User: The target is the ferric uptake regulation protein: MNRTQKQKVELLCQQRGVRLTPQRLTVLELIVTHQGAISAYDLLEQLKQIEPQAKPPTIYRALDFLVTQGFVHKVESINSYISCCVIGEHAHFSQLFICRTCDDVVEFHDNDITKQLTKHAEQIGFSVENHIVETHGTCKTCLSNNKKN

The starting minibinder is: SNHSKIFSEDELDFIFELFASGEYSEQAIDYFADMLKKHGVNISKKELEKLVKEVGGDPEKFIEAIERLKEKFKNDPKAVAALDYILEEYKKRQ

Modelled complex:
Amino acid sequence: MNRTQKQKVELLCQQRGVRLTPQRLTVLELIVTHQGAISAYDLLEQLKQIEPQAKPPTIYRALDFLVTQGFVHKVESINSYISCCVIGEHAHFSQLFICRTCDDVVEFHDNDITKQLTKHAEQIGFSVENHIVETHGTCKTCLSNNKKN
Amino acid sequence: SNHSKIFSEDELDFIFELFASGEYSEQAIDYFADMLKKHGVNISKKELEKLVKEVGGDPEKFIEAIERLKEKFKNDPKAVAALDYILEEYKKRQ
């Protein structure tokens, strides 16, 4: 995690009156540097390489904090976590493409999709706080492997 | 560590505390489901939540819940071994 991103996270925590403990920051950095989504179980195994005394509550309590603060997204369909690529947004609107074959995850933010969802919600009086749109399909790599068969 | 260990002491402590309290966070259930899957017990998060609630801190219901899982996974030796390990370690601590 670069210096600017770290400073932004620290500032947000200060402004919100929540504590970004060294352990919470370490867990966030492990998620940010991980390529793709990572489960809580695998994340604990990585943390133990740095903090050998880490225990299961260490991870799931840190993840509760990081998700609540919007620094990390839970990918419900694969029971895993990714870093939020837009830290500091008041509302978290993200779109995910999830490959059903290899579980690769691509995050993006399309303002037109967000606006259309918000427009529909407003038309029926629904108050949107957050949303993550999970779209399941097959990535280009897995499609190429299927053509070989 | 020991080759016969299926779960670490920390993992066992987590499991036993979760069932003893009967209270859980969503992230604790997520962690538990993934831990069990890595050890061959492929159980849904919803089924795990139901089991934790049903046990509600009752030692006899804990044993019954693990025995029900063993019956569900009876054709999967890895899953049965993992569940047997949990049950044996629980009984040692009674």

All structures and effects on binding here are computed, from a prediction of the interface, rather than measured.

What's histidine in place of the binder's Tyr31 likely to do to binding?

Model: Likely diminish it greatly. Tyr31, on the binder's second helix, rests against the target's Ala40, Tyr41, Leu44 and Pro56. With histidine, no reliable complex is predicted, perhaps because a smaller, more polar ring covers this hydrophobic patch poorly. The starting design remains the reference, on which the next step builds.

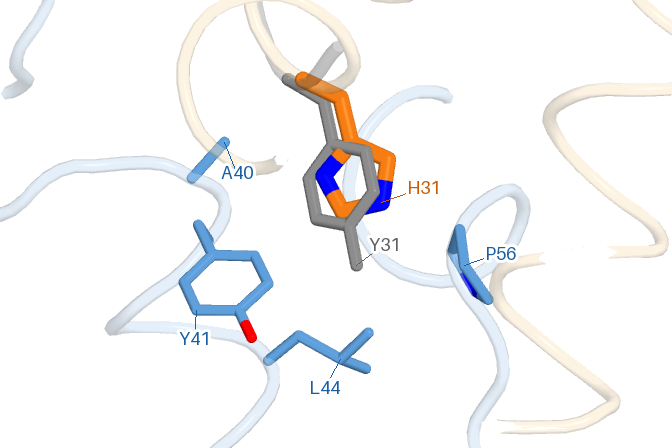
Histidine (orange) in place of Tyr31 (gray), overlaid on the reference pose, with target Ala40, Tyr41, Leu44 and Pro56 in blue. Each close-up shows one of several predicted models, with close polar atoms joined by dashes; the text follows the consensus of the predictions, so the two can differ.

User: Would you expect leucine in place of Gln27, with isoleucine in place of both Tyr31 and Lys38, to destabilise the complex?

Model: Yes, it is likely destabilised severely. In the reference, Gln27 lies against target Tyr60, Leu63 and Asp64, while Lys38 touches target Tyr41 and forms a salt bridge with Asp42. The variant cannot be placed with confidence. Its second helix loses both that positive charge and the Tyr31 ring, but the blame cannot be divided among the three changes.

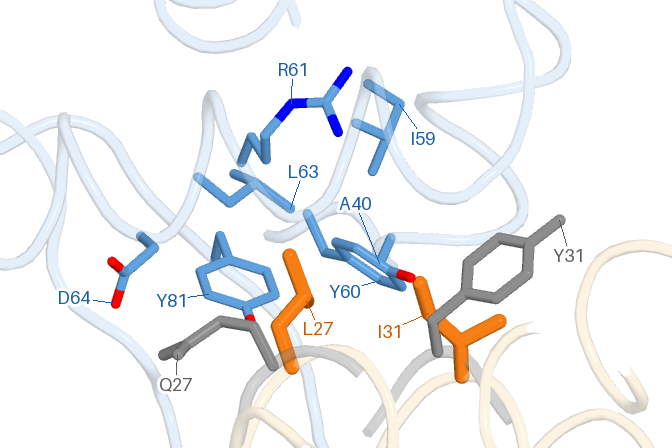
Leucine in place of Gln27 and isoleucine in place of Tyr31, near target Ala40, Ile59, Tyr60, Leu63 and Asp64.

User: Is this binder improved by arginine in place of Lys72?

Model: It appears not; predicted binding stays about the same. This position is on the fourth helix, and neither positively charged side chain keeps a lasting contact with the target. The reference retains lysine.

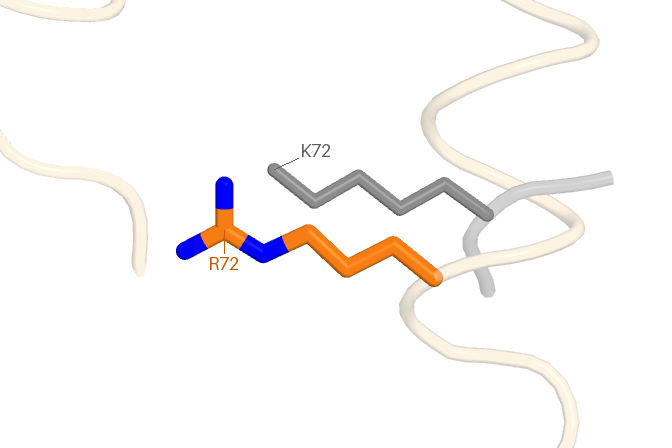
Arginine in place of Lys72, with no target residue near enough to show.

User: How do tryptophan in place of Asp10, methionine in place of Phe14 and asparagine in place of His39 change affinity?

Model: They probably lower it, so none is kept. On the first helix, Asp10 meets target Lys55 and Phe14 sits against target Pro56 and Tyr60; His39, on the second, only grazes target Tyr41. The variant's binding mode is uncertain. Losing an acid beside a lysine could hurt, as could losing an aromatic ring, but this step doesn't separate them.

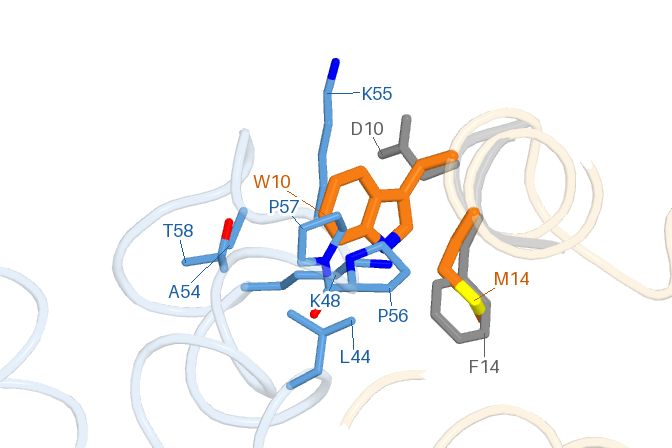
Tryptophan in place of Asp10 and methionine in place of Phe14, overlaid on the reference pose near target Ala54, Lys55, Pro56 and Pro57.

User: Would you expect valine in place of Met35 to help this binder engage the target?

Model: No, it should hinder engagement. Met35 reaches from the second helix to target Tyr41, and the valine variant has no dependable placement. Valine is shorter, and its branching near the backbone suits helices less well; either could explain the loss. Methionine stays.

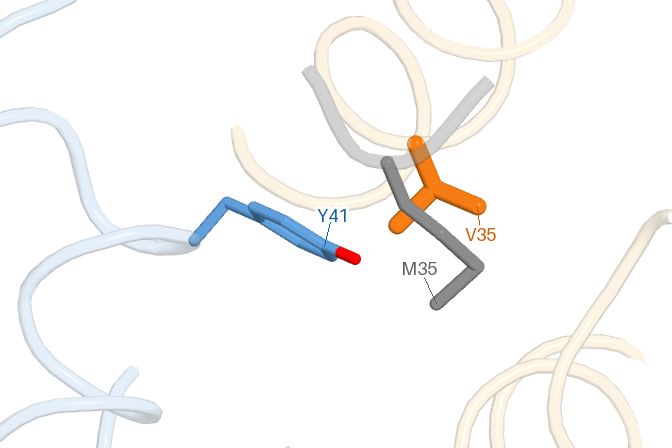
Valine in place of Met35, beside target Tyr41.

User: What would you expect from tyrosine in place of Gln27?

Model: Expect stronger binding, probably. Tyrosine keeps glutamine's contacts with target Tyr60, Leu63 and Asp64 and extends to Val67 and Tyr81. The binder's Tyr31 also gains a contact with target Ile59. A broad ring seems to fill this largely hydrophobic surface better than a flexible amide does. This design becomes the reference.

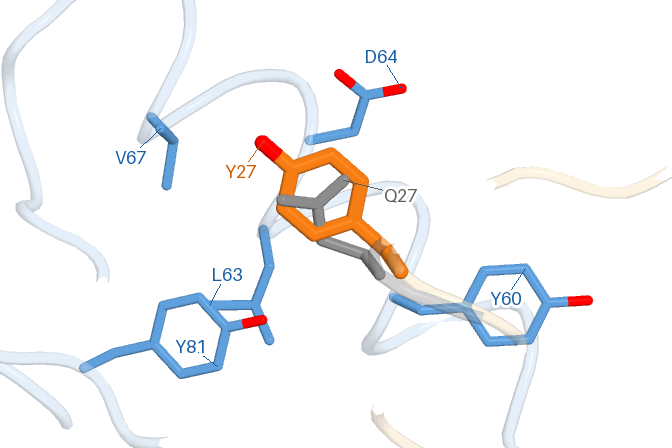
Tyrosine in place of Gln27, among target Tyr60, Leu63, Asp64, Val67 and Tyr81.

User: What's threonine in place of Asp10 likely to do to binding?

Model: Likely diminish it sharply. Asp10 lies against target Lys55, and with threonine no clear arrangement emerges. Lost charge attraction or a less stable first helix might contribute, though that modest contact hardly explains so large a drop. Aspartate stays.

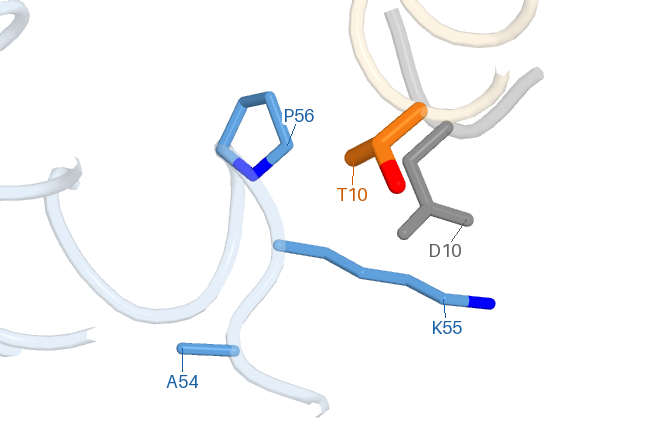
Threonine in place of Asp10, near target Ala54, Lys55 and Pro56.

User: Would you expect leucine in place of both Asp10 and Tyr27, with histidine in place of Asp34, to destabilise the complex?

Model: Yes, likely by a wide margin, so the reference holds. Asp34, on the second helix, hydrogen-bonds to target Ser39 and touches Tyr41. This step removes that acid, the one beside target Lys55 and the ring at position 27. Any of these losses could matter, and the modelled complex is too uncertain to reveal new contacts.

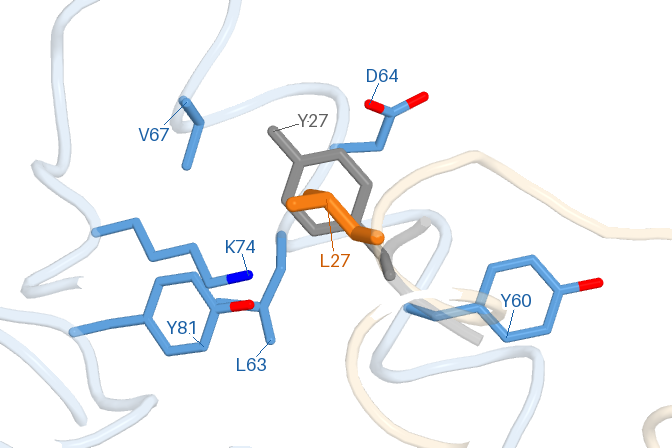
Leucine in place of Tyr27, with target Tyr60, Leu63, Asp64, Val67, Lys74 and Tyr81.

User: Is this binder improved by isoleucine in place of Phe14?

Model: It appears not; predicted binding worsens greatly. Phe14 lies against target Pro56 and Tyr60, both good partners for an aromatic face. Isoleucine yields no convincing complex, suggesting that hydrophobicity alone cannot replace the ring's shape and reach. Phenylalanine stays.

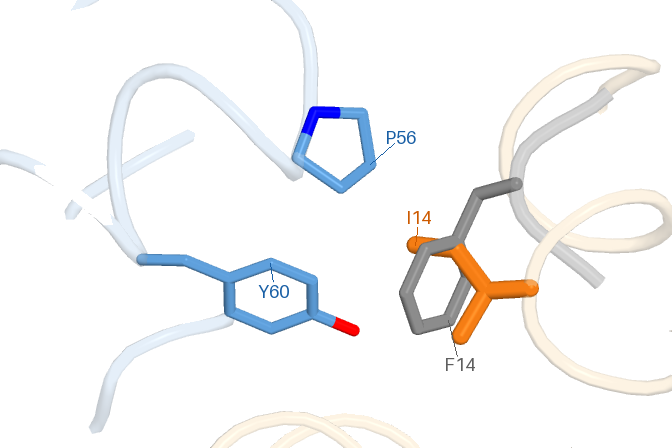
Isoleucine in place of Phe14, beside target Pro56 and Tyr60.

User: How do serine in place of Ala20, asparagine in place of Ala28 and glutamate in place of Asp34 change affinity?

Model: They probably lower it a great deal, and the set is dropped. Ala20, on the first helix, has no persistent target contact, Ala28 on the second sits against target Tyr60, and Asp34 bonds to target Ser39. Asparagine might crowd Tyr60, but with three changes and no trustworthy placement, the cause is unresolved.

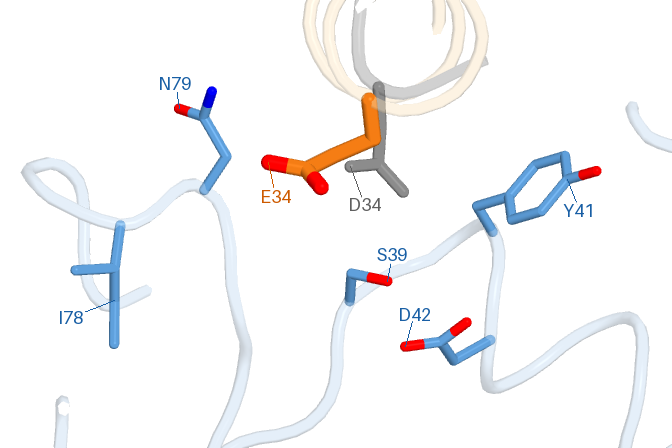
Glutamate in place of Asp34, near target Ser39, Tyr41, Asp42, Ile78 and Asn79.

User: Would you expect glutamate in place of Asp34, by itself, to help the binder engage the target?

Model: Yes, it should help. Aspartate hydrogen-bonds to target Ser39 and touches Tyr41; glutamate instead rests against Ser39 and Asn79 and hydrogen-bonds to Asn79. Its extra carbon plausibly brings that target loop within reach. This becomes the reference, and it suggests that the previous loss involves Ser20, Asn28 or both.

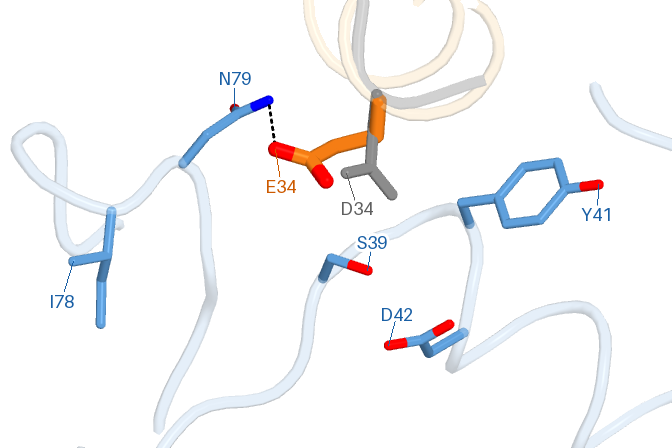
Glutamate alone in place of Asp34, with target Ser39, Tyr41, Asp42, Ile78 and Asn79.

User: What would you expect from serine in place of Asn2, phenylalanine in place of Tyr27 and proline in place of Lys45?

Model: Expect tighter binding, probably. Position 2, in a loop, has no regular target contact either way. Phenylalanine touches the same target residues as Tyr27, so the hydroxyl appears dispensable. On the third helix, Lys45 forms a salt bridge with target Glu76 but also sits near the like charge of target Lys74; proline gives up both and just brushes target Asn79. Relieved repulsion or a more hydrophobic ring may help, though no change is isolated. All three enter the reference.

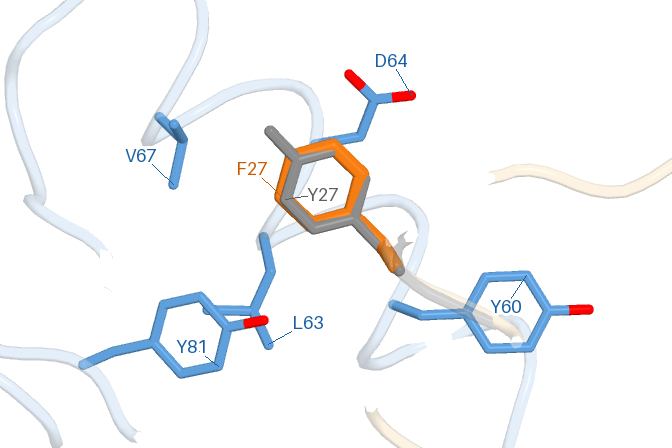
Phenylalanine in place of Tyr27, among target Tyr60, Leu63, Asp64, Val67 and Tyr81.

User: What's aspartate in place of Phe27 likely to do to binding?

Model: Likely diminish it drastically. Phe27 covers target Tyr60, Leu63, Asp64, Val67 and Tyr81, whereas the aspartate variant finds no well-defined fit. A short acid would presumably leave the hydrophobic surface uncovered and repel Asp64. The ring stays.

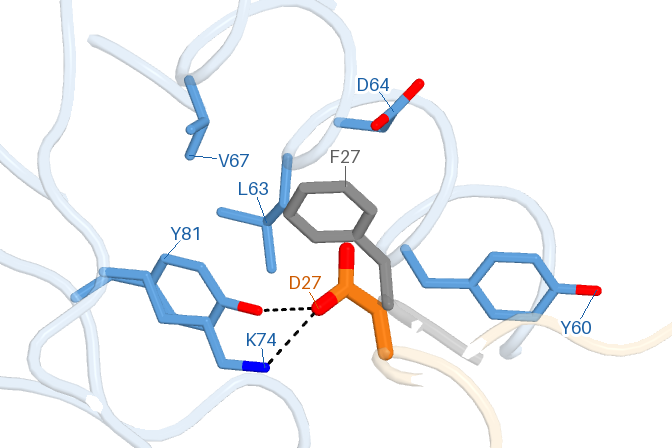
Aspartate in place of Phe27, with target Tyr60, Leu63, Asp64, Val67, Lys74 and Tyr81.

User: Would you expect tyrosine in place of Phe14, leucine in place of Phe27 and glutamine in place of Ala33 to destabilise the complex?

Model: Yes, it is likely much less stable, and none is adopted. The step adds a hydroxyl near target Pro56 and Tyr60, removes the ring at 27, and enlarges a second-helix residue that only skims target Asn79. The new contacts cannot be read reliably. Every variant with Leu27 fares poorly, but each carries other changes, so leucine's own effect is unknown.

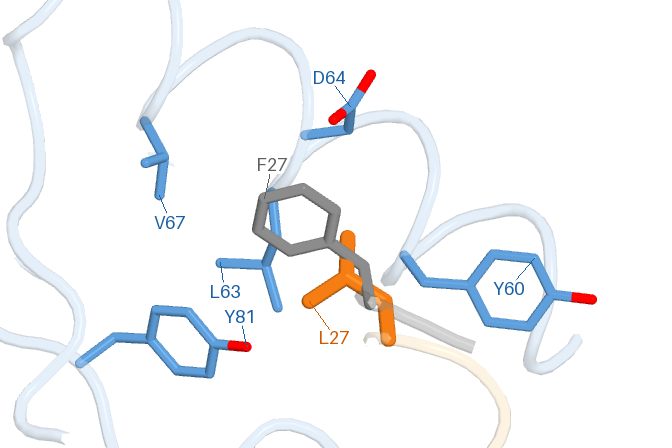
Leucine in place of Phe27, near target Tyr60, Leu63, Asp64, Val67 and Tyr81.

User: Is this binder improved by methionine in place of Tyr31?

Model: It appears not; modelled binding is far weaker. Methionine still reaches target Ala40, Leu44, Pro56 and Ile59, but loses tyrosine's contact with target Tyr41. That points to packing between the aromatic rings, or to tyrosine's rigidity, as something a flexible chain cannot supply. Tyr31 stays.

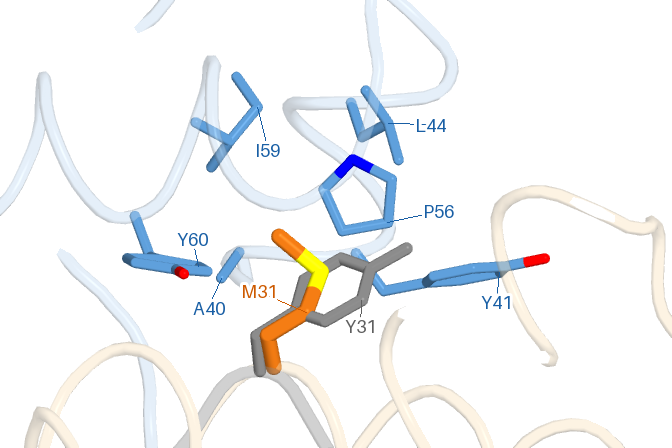
Methionine in place of Tyr31, among target Ala40, Tyr41, Leu44, Pro56, Ile59 and Tyr60.

User: How does leucine in place of Pro45 change affinity for the target?

Model: Probably leaves it about unchanged. Leucine settles against target Asn79, which proline only grazes, but the binder's Glu34 loses its own packing there. The gain and loss may cancel, and the reference keeps proline.

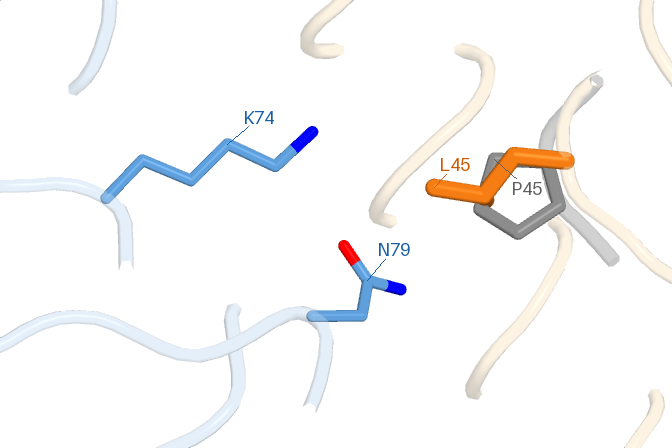
Leucine in place of Pro45, near target Lys74 and Asn79.

User: Would you expect valine in place of Asp30, lysine in place of Ala33 and phenylalanine in place of Met35 to help engagement?

Model: No, they should hinder it severely. Asp30, on the second helix, forms a salt bridge with target Lys74 and meets target Asn79 through packing and a backbone hydrogen bond. Valine cannot make that bridge, lysine adds positive charge nearby, and phenylalanine may fit target Tyr41 less well than methionine. With no credible arrangement predicted and the changes made together, these remain possibilities. The reference stands.

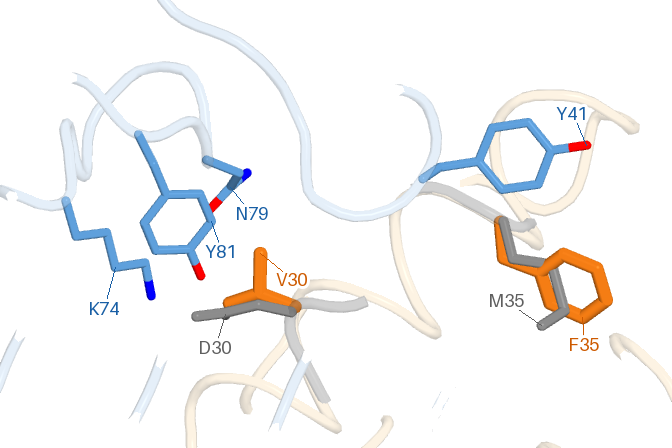
Valine in place of Asp30 and phenylalanine in place of Met35, with target Tyr41, Lys74, Asn79 and Tyr81.

User: Which design comes out best overall?

Model: The current reference, carrying Ser2, Phe27, Glu34 and Pro45, has a confidently modelled interface and is predicted to bind far better than the start. Its sequence is: SSHSKIFSEDELDFIFELFASGEYSEFAIDYFAEMLKKHGVNISPKELEKLVKEVGGDPEKFIEAIERLKEKFKNDPKAVAALDYILEEYKKRQ

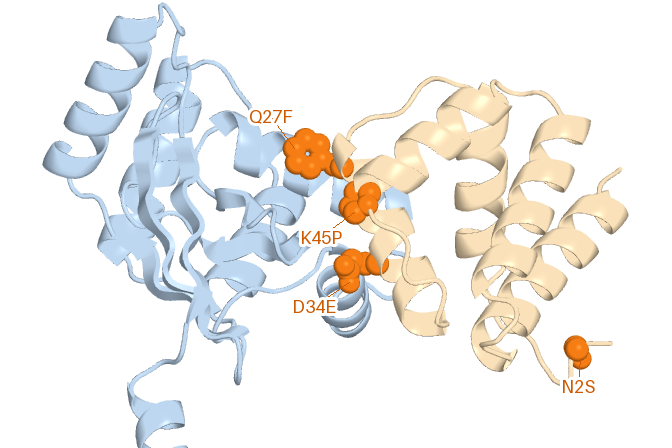
The whole final complex, with the target pale blue, the binder pale orange and side chains that differ from the start as orange spheres.

User: What does this target want from a binder?

Model: The predictions favor an aromatic core: phenylalanine or tyrosine at binder position 27 against target Tyr60, Leu63, Val67 and Tyr81; tyrosine at 31 against the patch around target Tyr41 and Leu44; and phenylalanine at 14 against target Pro56 and Tyr60. Methionine suits 35, and a small residue may suit 28.

Around that core, they favor aspartate at 10 beside target Lys55 and glutamate at 34 reaching target Asn79. The best design also keeps salt bridges from Asp30 to target Lys74 and from Lys38 to target Asp42, though neither is examined alone. Position 45 accepts proline or leucine.

They disfavor an acid at 27, histidine or methionine at 31, and side chains branched near the backbone, as tried at 10, 14 and 35. Even swapping one hydrophobic residue for another is predicted to cost binding where shape and reach appear to matter.